# A nanobody against a DUF2267 domain-containing protein

The target is a DUF2267 domain-containing protein from Hyphomicrobiales bacteria. Its binding site combines helical residues, including Phe29, Ala65, Met66, Tyr69 and Met79, with loops around Ile63 and Pro110.

Target sequence: MDELVDRLVTTVGISREQAELALSNMLGFLKQAGPPDKVAELVERLPGAESVQTPRGGMGGMIGAMAAYNSLTSAGLDMGQIQGVARELIAYAKLHAGDELVNDVVASVPGLNQFA

Starting nanobody sequence: QVQLVESGGGLVQSGDSLRLSCTASGRSLSDLYMGWYRQAPGKRRELVADIFTNGNTGYADSVKGRFTISRDNTKDTVYLQMNSLKPEDTAVYYCNAFDLAPLGAYWGKGTQVTVSS

Here is the predicted structure of the unmutated complex.
């Protein structure tokens, strides 16, 4: 994950803290929205992804799409930067976990294919 | 785009139940990430419950075990069943829909829920 964070800093133009927050929220969302077996396999193949802290407020560990978006915009990311992180995460996932697994996950989550 | 209309609010007594409804038009619910938020006077709007497109649900700790979110995609409607209501649940309840493609949030106008002791 440090390699991906470094890439986000340079390619998307966000701080390391912003990149880590964005990845945490997006992985947290994916764990809830995607097919559990395929998401678990994906996370296993991404170096350090299993140790990424999913956001937890007093909300019982749930991270919804609106909540994730609010978190990122509050941290200073604009819509283009959020989209950029999503695209880079999917590309990184394809590199480490293969196109087939990533495409299956993307196809299972409405709206995610626009970033692939 | 997406329009959201809430209904079912009102004045009830502590211990009562209410069921809120939120009907969407303009888009099918099957592609939207839906949730209920609430805002009490002088407080920030807070997440109450959400429901994913795959049916997974989440709840605020303050309502877990008492509230249930559900949806009926054939009616483009999301529900919030609120049981064992407390005065602390008094708020305007807002329906939220979030779209990934394109990124955007949609909000209803809200429905008032008042729980008297």
């Amino acid at each position: 994950m440090d390699e991906l964070v470094d890439r986000l800093v340079t390619t998307v133009g966000i701080s390391r803290e912003q990149a880590e927050l964005a990845l945490s929220n997006m992985l947290g969302f994916l764990k809830q929205a995607g097919p559990p077996d395929k998401v678990a396999e994906l996370v296993e193949r991404l170096p350090g992804a299993e140790s990424v802290q999913t956001p937890r407020g007093g909300m019982g560990g749930m991270i919804g799409a609106m909540a994730a978006y609010n978190s990122l915009t509050s941290a200073g990311l604009d819509m283009g930067q959020i989209q950029g992180v999503a695209r880079e995460l999917i590309a990184y996932a394809k590199l480490h976990a293969g196109d087939e697994l990533v495409n299956d996950v993307v196809a299972s989550v409405p709206g995610l294919n626009q970033f692939a | 785009q997406v329009q959201l209309v809430e209904s079912g609010g009102g004045l009830v007594q502590s211990g009562d139940s209410l069921r809120l409804s939120c009907t969407a038009s303009g888009r099918s619910l099957s592609d939207l990430y839906m949730g209920w938020y609430r805002q009490a006077p002088g407080k920030r709007r807070e997440l109450v419950a959400d429901i994913f497109t795959n049916g997974n649900t989440g709840y605020a700790d303050s309502v877990k075990g008492r509230f249930t979110i559900s949806r009926d995609n054939t009616k483009d409607t999301v529900y919030l069943q609120m049981n064992s209501l407390k005065p602390e649940d008094t708020a305007v309840y807002y329906c939220n829909a979030f779209d990934l493609a394109p990124l955007g949030a949609y909000w209803g106008k809200g429905t008032q829920v008042t729980v008297s002791s």

Residues are numbered sequentially along each chain, not by an antibody scheme. All structures and binding effects here are computed predictions rather than experimental findings.

## CDR1 and CDR3

The first round changes the binder's Asp31 to Ser, and the model suggests that affinity stays about where it was. Either side chain at this CDR1 position only grazes the target's Pro110, so the charge seems to matter little. The starting design is kept.

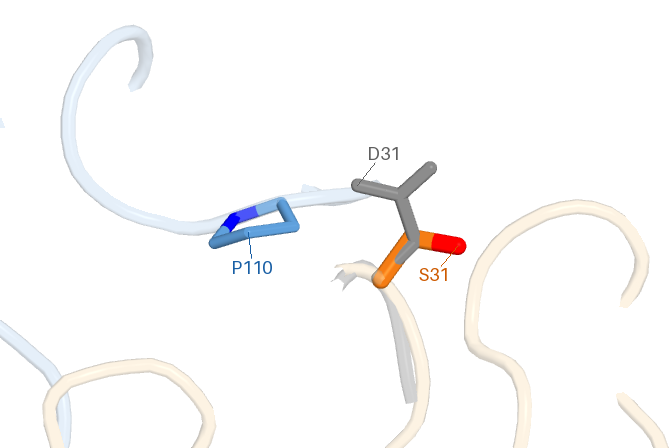
Asp31 to Ser beside Pro110, with the old side chain gray, the new one orange and target residues blue. Dashes in these pictures mark polar contacts in a single prediction; a bond that most other predictions lack is treated as absent in the text.

Next comes Tyr33 to Ile, also in CDR1, and affinity is estimated to be lower than that of the starting design. Tyrosine rests against the target's Phe29 and Ala65 and hydrogen-bonds to the Pro110 backbone. Isoleucine, shorter and without a hydroxyl, keeps only Phe29, which probably explains the loss. Tyr33 stays.

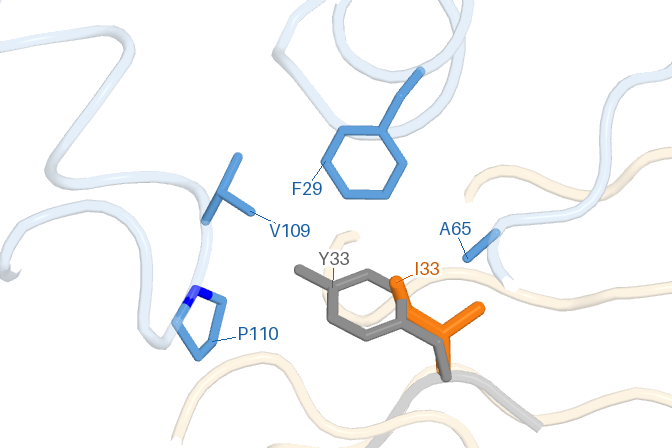
Tyr33 to Ile, with target Phe29, Ala65, Val109 and Pro110.

The substitution Ala101 to Asn, in CDR3, gives a predicted affinity close to that of the starting design. Alanine skims the target's Gly111 and Gln114, whereas asparagine settles against Gln114. The closer contact brings no evident benefit and is not adopted.

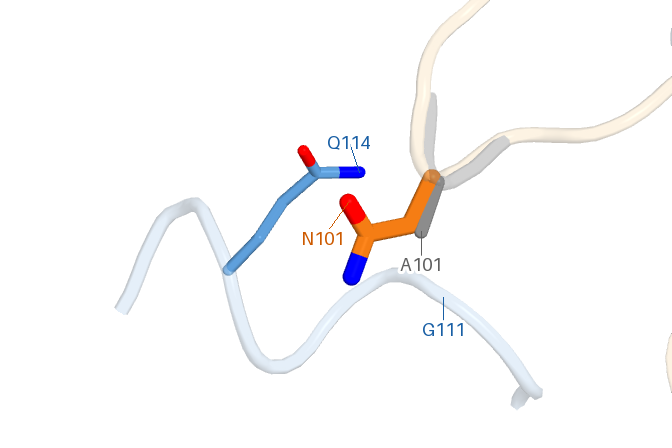
Ala101 to Asn, with target Gly111 and Gln114.

With Tyr33 to Met in place, the binder is predicted to underperform the starting design by far. The model finds no reliable bound arrangement. Flexible methionine presumably replaces neither the ring against the target's Phe29 and Ala65 nor the hydrogen bond to Pro110, and it is discarded.

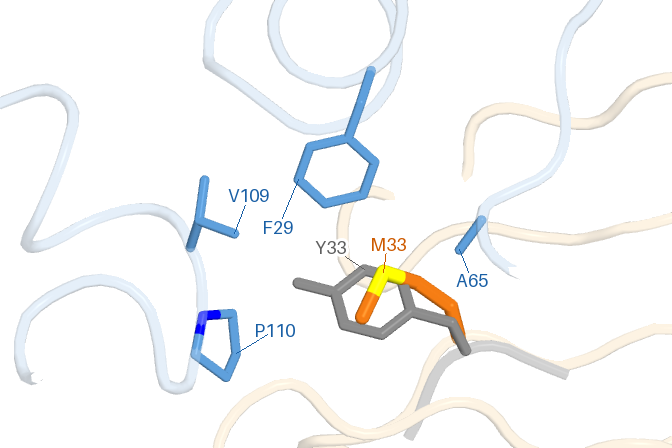
Tyr33 to Met, with target Phe29, Ala65, Val109 and Pro110.

For Asn96 to Ile, at the base of CDR3, the model suggests much lower affinity. Both residues lie against the target's Met66. Elsewhere, the binder's Tyr37 gains a hydrogen bond to Asn70 and its Phe52 loses Met62. These shifts do not readily explain so large a drop, and Asn96 is retained.

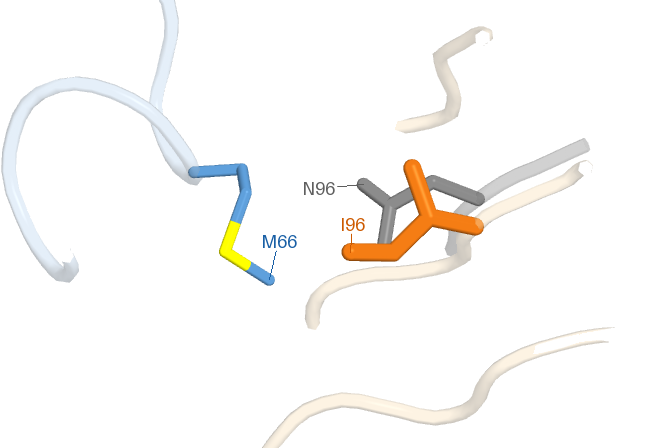
Asn96 to Ile, with target Met66.

## CDR2 and CDR3

The Phe52 to Leu variant has an estimated affinity higher than that of the starting design. In CDR2, phenylalanine spans the target's Phe29, Gln32, Ala33, Met62 and Gly64, while leucine keeps Gln32, Ala33 and Met62. A smaller hydrophobic group may fit more comfortably between helix and loop, despite touching less. This becomes the best design so far.

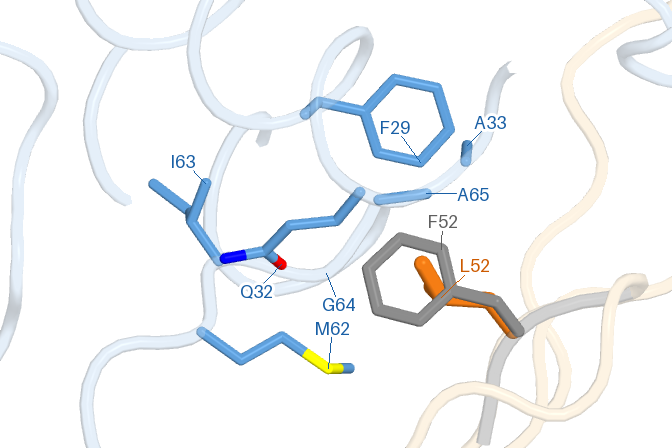
Phe52 to Leu, with target Phe29, Gln32, Ala33 and Met62 through Ala65.

Changing Gly104 to Arg in CDR3 increases predicted affinity relative to the best design so far. Neither residue makes lasting contact with the target, although the binder's Asp31 now rests against Pro110. The contacts offer no clear explanation, but replacing glycine may restrain the loop. Arg104 is carried forward with Leu52.

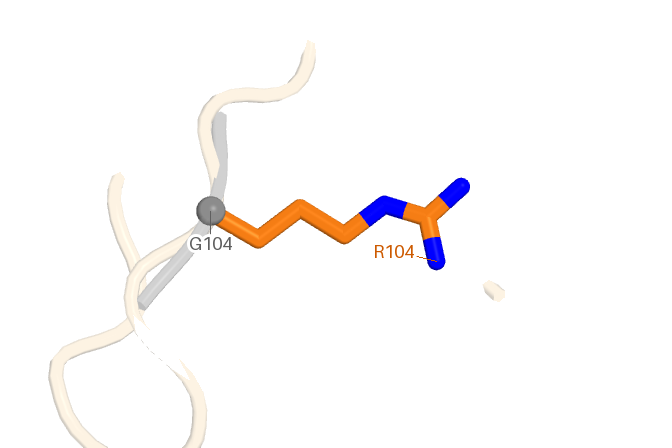
Gly104 to Arg, with no target residue near enough to draw.

With Phe98 to Tyr, the binder is expected to fall far short of the best design so far. This CDR3 phenylalanine lies against the target's Ala65, Met66 and Tyr69, but the variant cannot be placed on the target with confidence. The largely nonpolar patch may have no room or partner for an added hydroxyl, and the change is dropped.

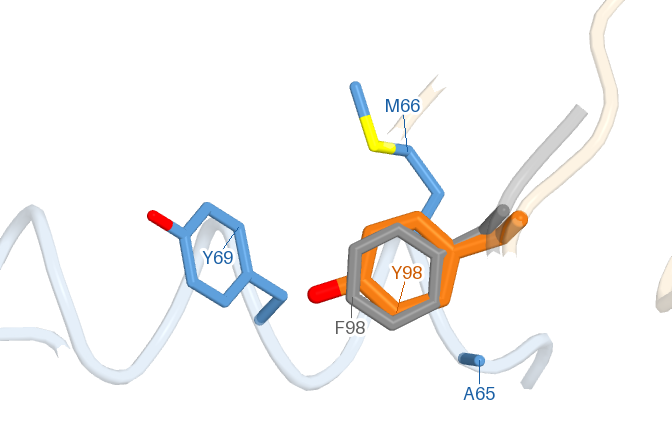
Phe98 to Tyr, with target Ala65, Met66 and Tyr69.

The following round takes Phe98 to Asn, and the model suggests a steep fall in affinity. Again no dependable complex emerges. A small polar amide is probably poor cover for the target's Ala65, Met66 and Tyr69, so phenylalanine remains.

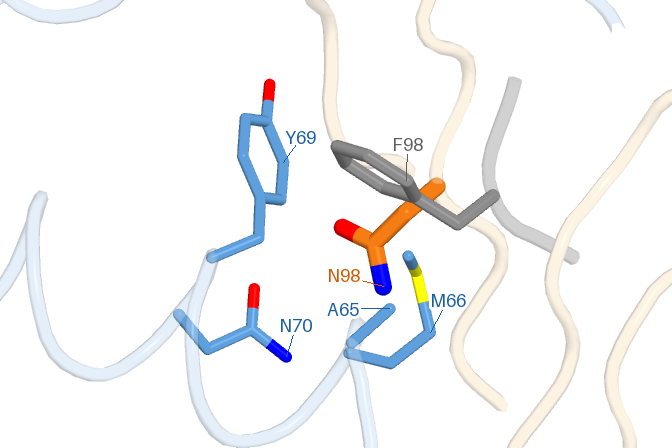
Phe98 to Asn, with target Ala65, Met66, Tyr69 and Asn70.

For Thr53 to His, in CDR2, affinity is estimated to be close to that of the best design so far. Histidine preserves threonine's contact with the target's Pro110, leans on Ala33, and hydrogen-bonds to the backbones of Ala33 and Ser108. Losses elsewhere, including the binder's Leu52 against Met62, may offset these gains. Thr53 is kept.

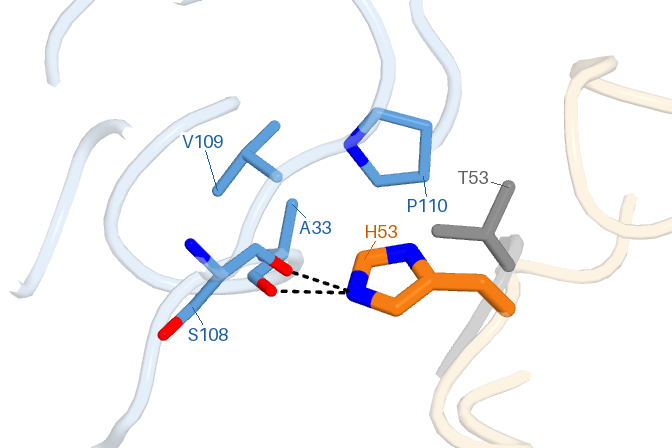
Thr53 to His, with target Ala33, Ser108, Val109 and Pro110.

## Residues facing the Met66 helix and the Pro110 loop

Combining Tyr33 to Leu with Asn96 to Ser sharply decreases predicted affinity. No credible binding mode remains to show what becomes of their contacts with the target's Phe29, Ala65, Pro110 and Met66. The result fits the earlier losses on replacing Tyr33, but neither substitution can be singled out, and neither is kept.

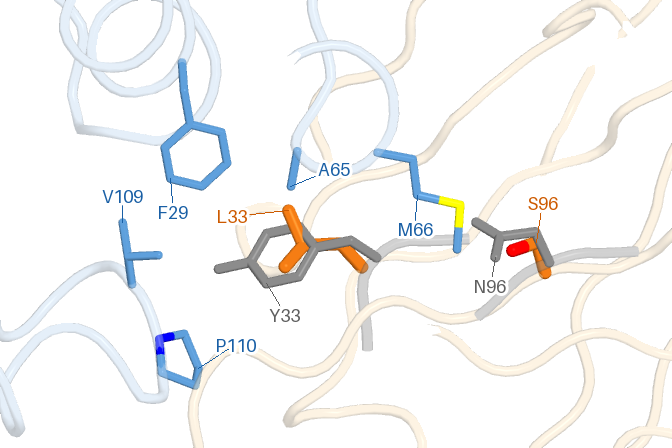
Tyr33 to Leu and Asn96 to Ser, with target Phe29, Ala65, Met66, Val109 and Pro110.

With Phe98 to Glu, the binder is predicted to do far worse than the best design so far. Its position on the target is again uncertain. Burying a carboxylate where the ring met the target's Ala65, Met66 and Tyr69 would probably be costly, and glutamate is set aside.

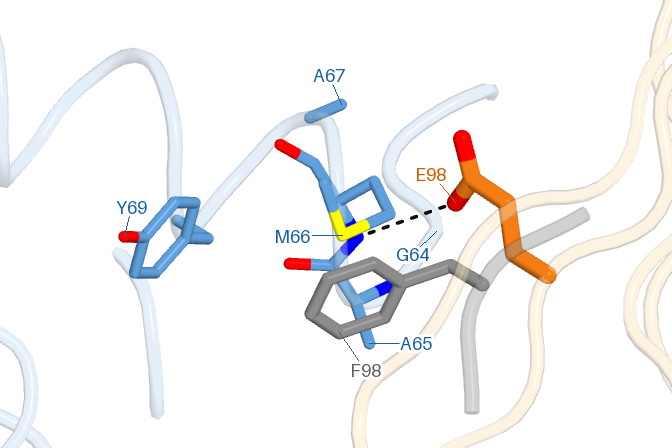
Phe98 to Glu, with target Gly64 through Ala67 and Tyr69.

Another round pairs Phe98 to Leu with Leu103 to Trp, both in CDR3, and the model suggests much weaker binding. Leu98 still meets the target's Ala65, Met66 and Tyr69. Trp103 keeps contact with Met79, Ile82 and Gln83, loses Tyr69, reaches Ala86 and hydrogen-bonds to the Gly111 backbone. Either the missing ring at 98 or the extra bulk at 103 could be responsible, and both changes are dropped.

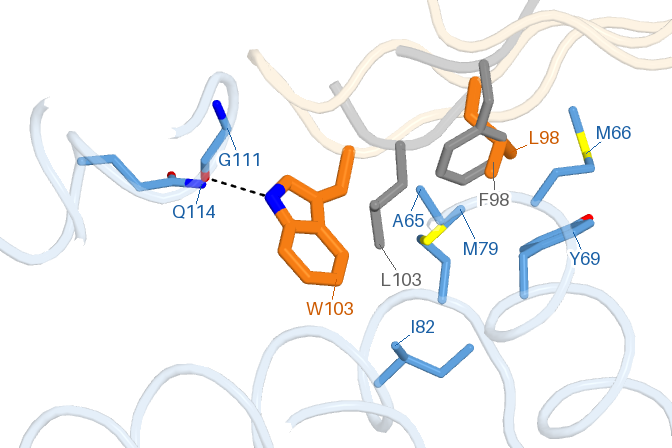
Phe98 to Leu and Leu103 to Trp, with target Ala65, Met66, Tyr69, Met79, Ile82, Gly111 and Gln114.

The variant joining Thr53 to His with Pro102 to Ser has an estimated affinity above that of the best design so far. His53 lies against the target's Pro110, as threonine did. In CDR3, Ser102 brushes Met79, where proline had no stable contact. The binder's Asp50 also gains a hydrogen bond to the Ile63 backbone.

Since histidine alone made little difference, the gain probably comes from serine or from the pairing, perhaps because removing proline lets the loop settle differently. Both substitutions are carried forward.

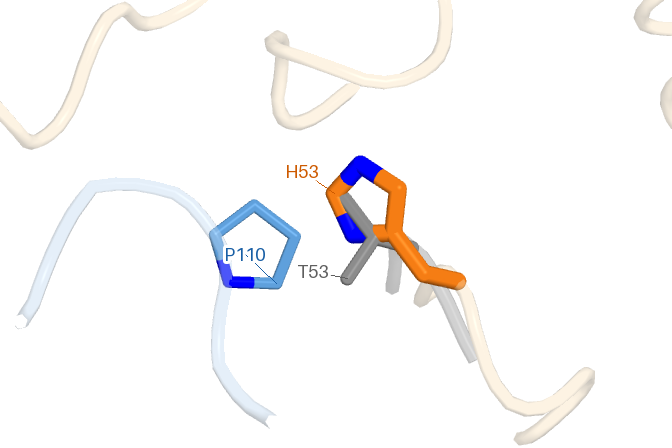
Thr53 to His, with target Pro110.

Introducing Tyr59 to Arg together with Phe98 to Leu greatly reduces predicted affinity. At the end of CDR2, tyrosine lightly touches the target's Gly60 and Gly61, and arginine is similarly loose against Gly58, Met59 and Gly60. Leu98 retains phenylalanine's partners, but the binder's Asp50 loses its hydrogen bonds to the Ile63 and Gly64 backbones. Leu98 now appears in two unfavorable pairs, which casts suspicion on it without isolating it. Neither change is kept.

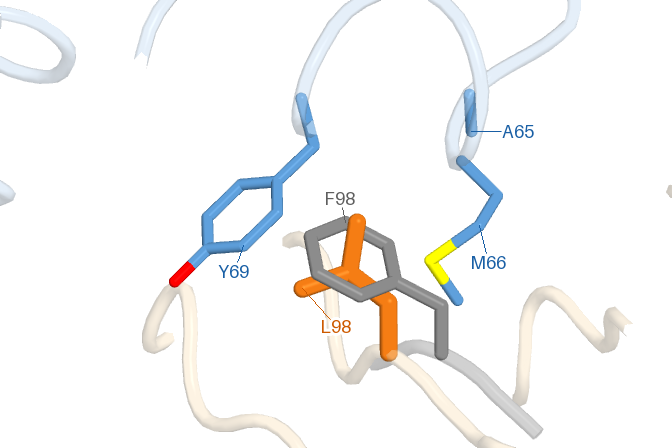
Phe98 to Leu, with target Ala65, Met66 and Tyr69.

With His53 to Trp in place, the binder is predicted to underperform the best design so far. Both rings rest on the target's Pro110, but the binder's Leu103 loses contact with Ile82. Threonine and histidine are both accommodated here, so the larger indole may nudge the binder out of position. His53 stays.

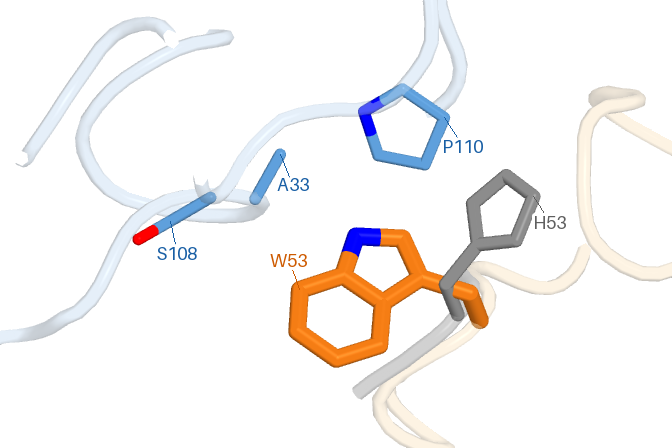
His53 to Trp, with target Ala33, Ser108 and Pro110.

## What the target asks of a binder

The best design overall carries Phe52 to Leu, Thr53 to His, Pro102 to Ser and Gly104 to Arg. It is predicted to bind far better than the starting nanobody, with a confidently modelled interface.

Final sequence: QVQLVESGGGLVQSGDSLRLSCTASGRSLSDLYMGWYRQAPGKRRELVADILHNGNTGYADSVKGRFTISRDNTKDTVYLQMNSLKPEDTAVYYCNAFDLASLRAYWGKGTQVTVSS

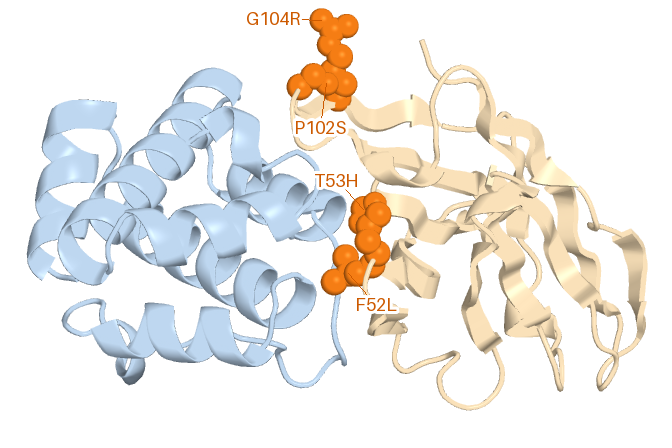
The final complex, with the target pale blue, the binder pale orange and side chains that differ from the start as orange spheres.

The predictions favor two aromatic anchors on the binder. Tyr33 covers the target's Phe29 and Ala65 while hydrogen-bonding to the Pro110 backbone, and Phe98 supplies a nonpolar ring against Ala65, Met66 and Tyr69. Aliphatic side chains surround them in the model: Leu52 near the target's Ala33 and Ile63, Leu100 against Phe29, Leu112 and Phe115, and Leu103 against Tyr69, Met79 and Ile82.

The binder's polar Asp50, Asn54 and Asn56 bond to exposed target backbone at Ile63, Gly64 and Gln32, although these binder positions were never varied. The predictions also favor retaining Asn96, pairing His53 with Ser102, and placing arginine at 104, while binder positions 31 and 101 tolerate the small polar residues tried.

They argue against aliphatic replacements for Tyr33, polar or charged groups at 98, isoleucine at 96 and tryptophan at 53, and they give reason for caution with leucine at 98.